The target is an RHS repeat domain-containing protein from Prevotella.

Target sequence: MLETRVTDALGRHAESYTDEKGRNRETVQHASGDNITVKYDYDAVGQVTAVHHPNGKATTYGYDLLGRKLRVNHPDAGEVTCTYDAAGNL

Starting minibinder sequence: SNRLPIRLDVLADVLESALPGDPDVADAKVDATLHAKDGDVSTYDAVLTYFDKDGRLLRTANATIVVEGNVLRVESDDGLRLTMTFNN

Co-folded model of the target and the binder:
């Protein structure tokens, strides 16, 4: 895992941990007191399948073949399903 | 104004990947104003704003959002036709 450190204009910094395929797997924001950690899972083609929030809950995603979200499972909103149509004549 | 009964944050999350021909989109924002309400059907005028991974504005689109029960429909002038169903 490669670490990248980013510091904002206020001197706050975050660390990003990237796997060997260049995908961001984890970010850690160092705040006064507690670290704020977000973790990401990916499918074989590099799309995010899960975001693990600092509170221990996760948002998960399903995708169509075009990379558009077909499903979002959100901790607060539950399961959301999506359908897409092509635009008609504009 | 954020007068929608359905979560704008989930819609913004879906919009990030809703147009497959635009791989630069990394974030989206929805600004919606209630236009009309007729029984269970609420119609909103909306502006969809898209950003890259660095937070730079890419474009905006005008949209109509129609909410009925647990279904939210978006039709935007950039060609997006999206239906979201909240299955709780």
């Amino acid at each position: 895992m490669l670490e990248t450190r980013v510091t904002d204009a206020l001197g706050r910094h975050a660390e990003s941990y990237t796997d060997e395929k260049g995908r961001n797997r984890e970010t850690v924001q160092h705040a006064s007191g507690d670290n704020i950690t977000v973790k990401y899972d990916y499918d074989a083609v590099g799309q995010v399948t899960a975001v693990h929030h600092p509170n221990g809950k996760a948002t998960t995603y399903g995708y169509d073949l075009l990379g558009r979200k077909l499903r979002v499972n959100h901790p607060d909103a539950g399961e959301v399903t999506c359908t897409y149509d092509a635009a008609g004549n504009l | 104004s954020n007068r929608l009964p359905i979560r704008l944050d989930v819609l913004a999350d879906v919009l990030e990947s809703a147009l497959p021909g635009d791989p630069d989109v990394a974030d989206a924002k929805v600004d919606a104003t209630l236009h009309a309400k007729d029984g269970d059907v609420s119609t909103y005028d909306a502006v969809l704003t898209y950003f890259d991974k660095d937070g730079r504005l890419l474009r905006t689109a005008n949209a109509t959002i129609v909410v009925e029960g647990n279904v939210l429909r978006v039709e935007s002038d950039d060609g997006l036709r999206l239906t979201m169903t909240f299955n709780n």

All structures and outcomes described here are predictions from a structural model, and none has been verified by experiment.

The first variant makes the binder mutations V10E and R81W, and the calculation strongly disfavors it against the template, the best design so far and here the starting sequence. In the template, V10 on the first helix rests against target H74 and V80, while R81 on the fifth strand pairs backbones with target D85. The variant has no reliable placement on the target. Burying a charge at position 10 could be costly, as could losing the positive charge beside D85.

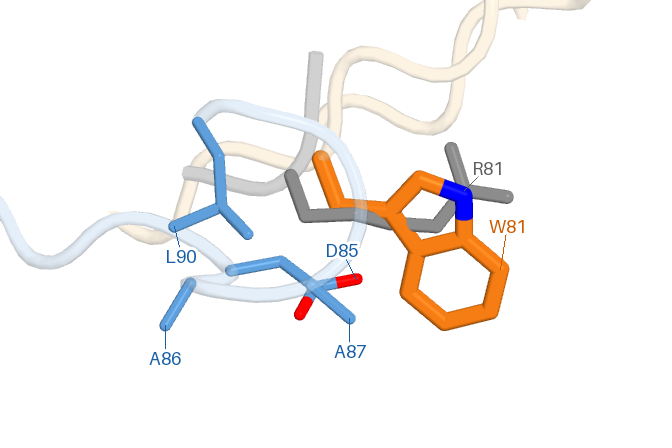
Binder mutation R81W near target D85, A86, A87 and L90, with the old side chain in gray, the new one in orange and target residues in blue. Throughout, dashed lines are the polar contacts of just the one model drawn; only those that persist from model to model count as bonds in the text.

D9N with M84Q is also strongly disfavored. Binder D9 only grazes target H74, but M84 on the fifth strand lies against target V80. No dependable pose emerges, perhaps because glutamine's polar amide is a poor partner for that valine.

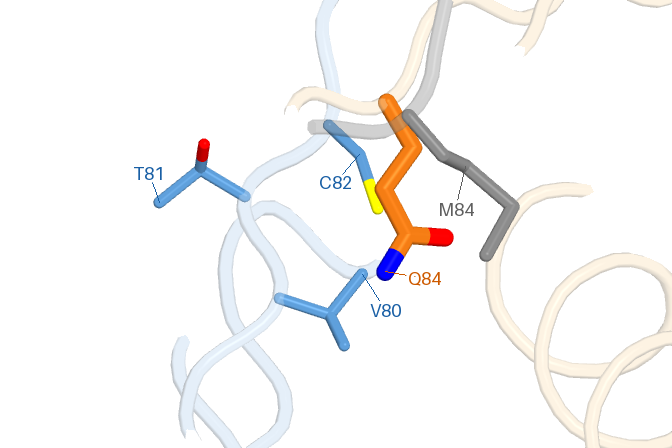
M84Q near target V80, T81 and C82, with the variant overlaid on the template's pose.

Combining L80A and L82Q yields a heavily disfavored variant. Both leucines of the binder's fifth strand touch target Y84, and L82 also reaches target C82. Shortening one and making the other polar plausibly strips the cover from this hydrophobic patch, and the model cannot place the binder with confidence.

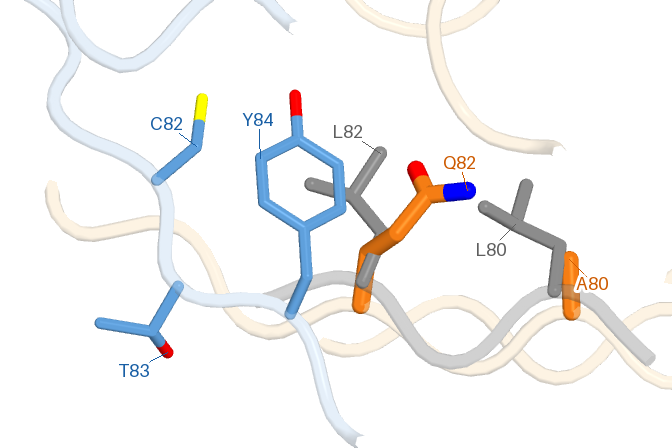
L82Q and L80A beside target C82, T83 and Y84.

E16V and N88W together fall far behind the template in the calculation. Binder E16, on the first helix, forms a salt bridge with target K69 that valine cannot make. Binder N88 merely brushes target A77, G78 and E79. The resulting pose is uncertain, and either the lost charge or the added bulk could be responsible.

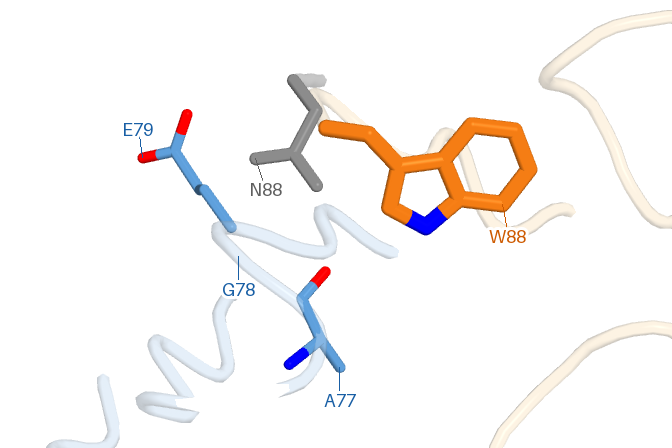
N88W near target A77, G78 and E79.

With D13E and M84F, the variant is sharply disfavored. Binder D13 hydrogen-bonds to target Y61, packs against it and makes a backbone hydrogen bond with target K69. Glutamate keeps the charge but may overshoot Y61, while a rigid phenylalanine may fit target V80 less well than flexible methionine. No trustworthy complex is available to separate these ideas.

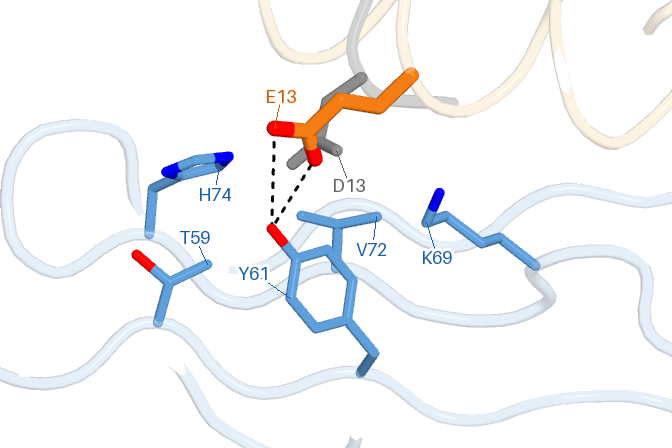
D13E among target T59, Y61, K69, V72 and H74.

The pair T85R and N87L is strongly disfavored. Binder T85 and N87 pair through their backbones with target T81 and E79, joining the fifth strand to a target strand. The new residues could in principle make the same bonds, so the contacts do not explain why the pose becomes unreliable.

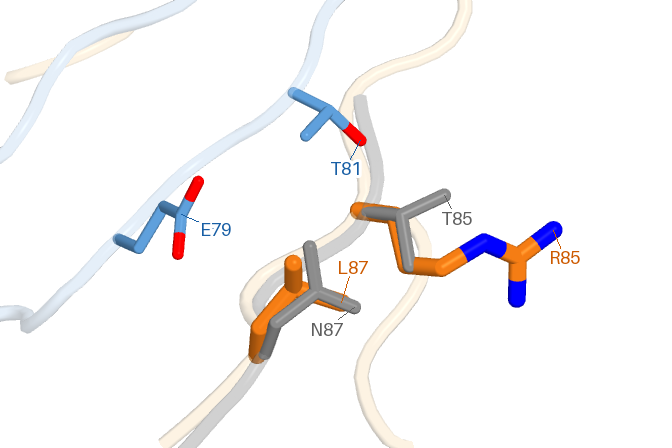
T85R and N87L opposite target E79 and T81.

S17L with L80D is disfavored by a wide margin, and no convincing pose remains. Binder S17, on the first helix, hydrogen-bonds to the backbone of target K69, and leucine has no hydroxyl to offer. Aspartate at binder position 80 also puts a charge where leucine met target Y84.

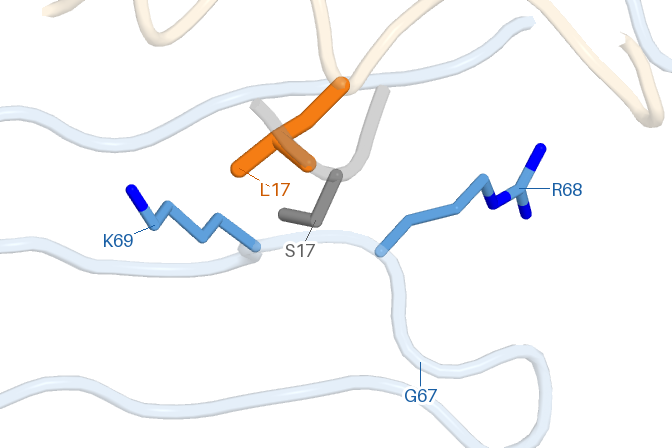
S17L beside target G67, R68 and K69.

V10Y and V14I give a variant that the calculation disfavors, though less severely. Binder Y10 keeps target H74 and gains A77 but leaves V80, while binder I14 keeps target C82 and adds K69. Elsewhere, binder D13 loses its hydrogen bond and packing with target Y61, and binder R7 leaves target A77. The extra bulk, perhaps chiefly the tyrosine ring, seems to nudge the helix out of position.

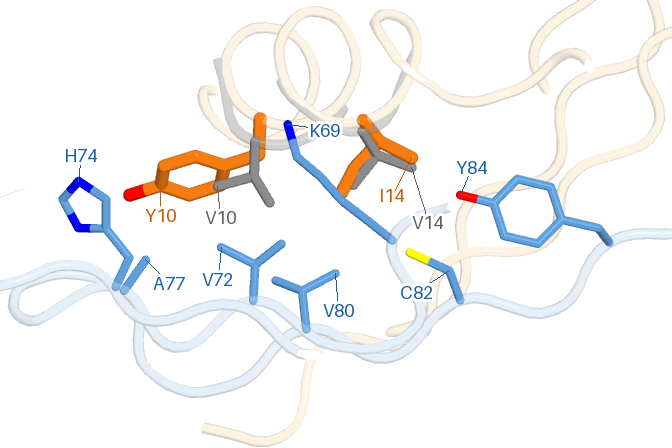
V14I and V10Y facing target K69, V72, H74, A77, V80, C82 and Y84.

Introducing S17A and T85A leaves the design strongly disfavored, without a reliable pose. Alanine at binder position 17 lacks the hydroxyl that reaches the backbone of target K69, this time without adding bulk. At binder position 85, losing the strand-favoring threonine may loosen the pairing with target T81.

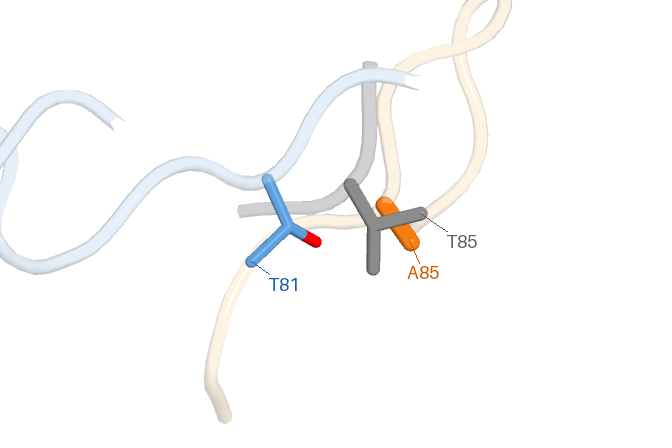
T85A opposite target T81, with the variant overlaid on the template's pose.

M84Y plus N87K is heavily disfavored. Binder M84 sits against target V80, and binder N87 pairs with target E79. Lysine might seem a good neighbor for that glutamate, yet the model finds no convincing arrangement. Amide and aromatic replacements for M84 have all fared badly, suggesting that a flexible, nonpolar chain fits here, although none was tested alone.

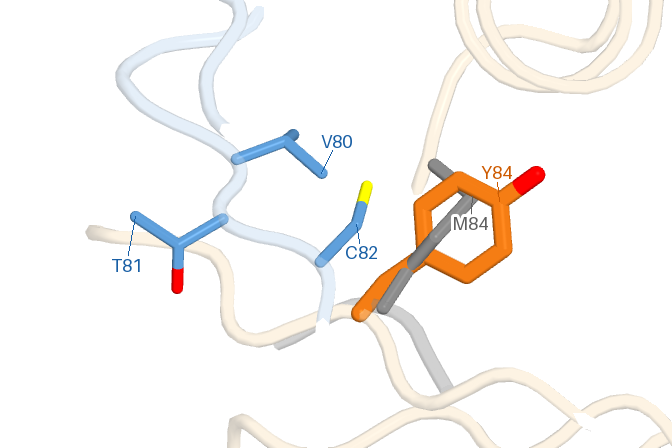
M84Y near target V80, T81 and C82.

R81K with L82P is disfavored by the calculation. Binder K81 loses the backbone bond to target D85 and hardly meets it, while binder P82 keeps target Y84 but loses C82. Proline lacks an amide hydrogen and probably distorts the strand. Binder S17, A18 and M84 gain packing on target R68, Y84 and C82, respectively, but binder D13 lets go of target Y61 and K69.

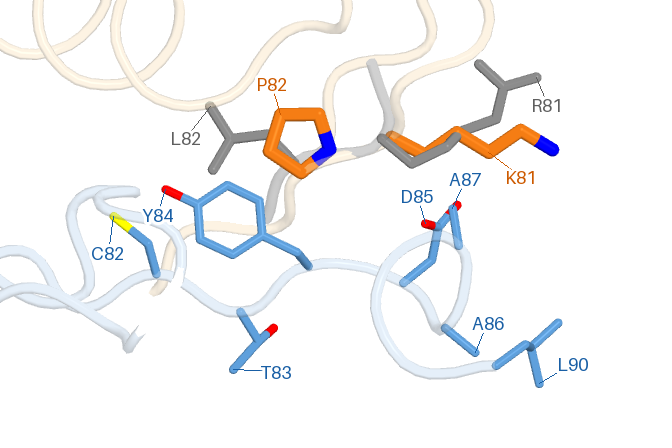
R81K and L82P along target C82 to A87, with target L90 nearby.

The combination of S17T and R56K is favored and becomes the template. Binder T17 keeps the hydrogen bond to the backbone of target K69, which fits the idea that this position needs a small hydroxyl side chain. Binder loop position 56 has no lasting target contact before or after. Binder N87 now packs against target E79, but the contacts do not show which mutation brings the gain.

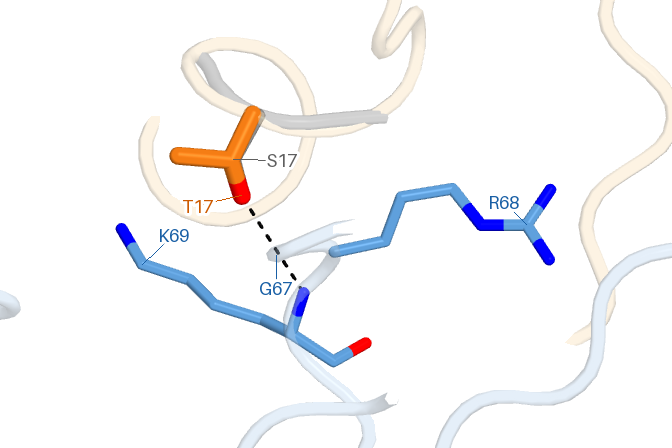
S17T beside target G67, R68 and K69.

L19N together with L80G is favored by the calculation, and both are carried forward. Binder L19, in the loop after the first helix, had no stable target contact, whereas N19 hydrogen-bonds to the backbone of target L90 and packs against that residue. Binder G80 gives up target Y84 for a backbone bond with target N89. Binder L15 and Y50 also close around target L90, with Y50 hydrogen-bonding to its backbone. Glycine may give the target's tail room to settle. The earlier alanine and aspartate at position 80 came with other partner mutations, so those results do not show that leucine was required.

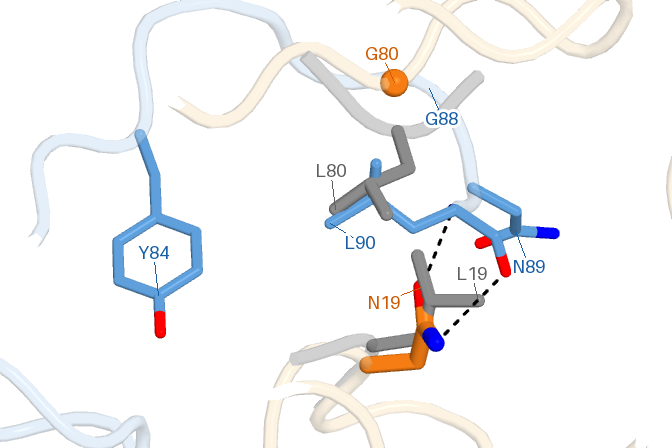
L80G and L19N near target Y84, G88, N89 and L90.

Against this template, A18M with L82F is strongly disfavored. Binder A18 lightly touches target R68, Y84 and L90, and binder L82 packs against the latter pair. Enlarging both side chains probably overfills this shared space, and the pose is no longer dependable.

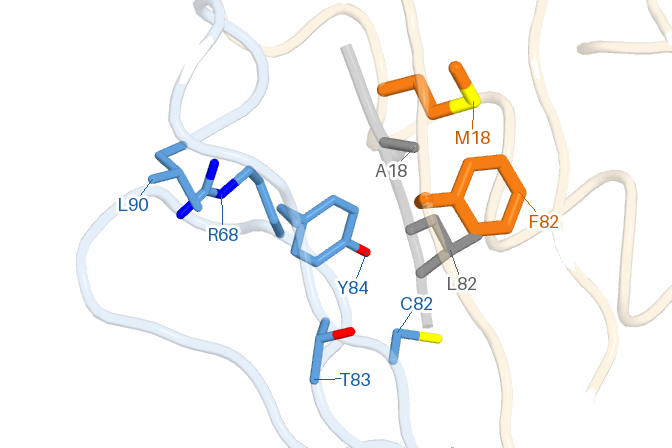
L82F and A18M among target R68, C82, T83, Y84 and L90.

N2S with V10I is favored, and this variant takes over as the template. Binder position 2 makes no persistent target contact in either form. In the outgoing template, binder V10 packs only against target V80, whereas I10 reaches V72 and H74 as well, although binder V74 loses its packing with target L90. A modest nonpolar extension likely fills this site without the charge of glutamate or the bulk of tyrosine.

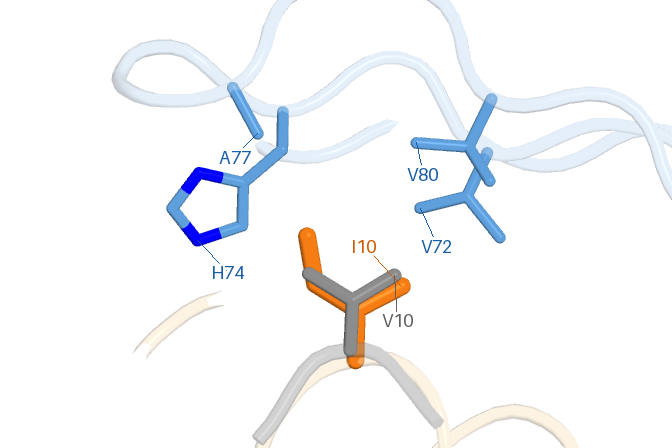
V10I facing target V72, H74, A77 and V80.

N19L paired with V74Y is disfavored. Back as leucine, binder position 19 loses its hydrogen bond and packing with target L90. Binder V74, on the fourth strand, only skimmed L90, and tyrosine finds no lasting contact. Binder L15 also leaves L90, and binder E16 and T17 lose their bonds to target K69. New packing of binder M84 and F86 on target C82 and A77 apparently does not compensate. This supports a role for N19, though V74Y may share the blame.

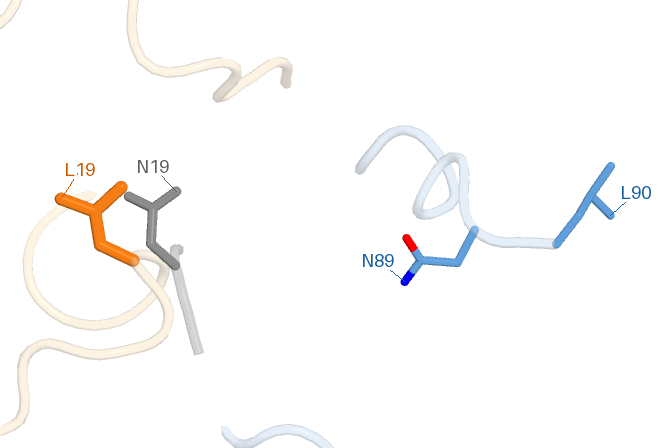
N19L near target N89 and L90.

The best design overall carries N2S, V10I, S17T, L19N, R56K and L80G. The calculation strongly favors it over the starting design and predicts its interface with confidence.

Final sequence: SSRLPIRLDILADVLETANPGDPDVADAKVDATLHAKDGDVSTYDAVLTYFDKDGKLLRTANATIVVEGNVLRVESDDGGRLTMTFNN

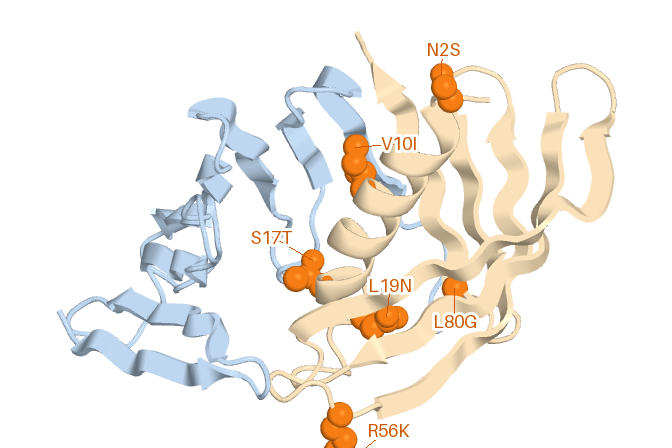
The whole final complex, with the target in pale blue, the binder in pale orange and side chains that differ from the start as orange spheres.

For this target, the predictions favor a binder strand whose positions 81, 83, 85 and 87 pair backbones with target D85, T83, T81 and E79. Between them, binder L82, M84 and F86 supply nonpolar cover for target V80, C82 and Y84. On the helix, they favor medium aliphatic side chains at 10 and 14, aspartate at 13 for target Y61 and K69, and glutamate at 16 and a small hydroxyl at 17 for target K69. Asparagine at binder position 19 and glycine at 80 help hold target N89 and L90 in the model, though this tail ends the sequence used and could behave differently in a longer protein.

Since mutations came in pairs, individual effects remain inferences. The predictions argue against charge or a large ring at binder position 10, polar or aromatic replacements at 82 and 84, proline in the pairing strand, loss of the hydroxyl at 17 and extra bulk around target L90.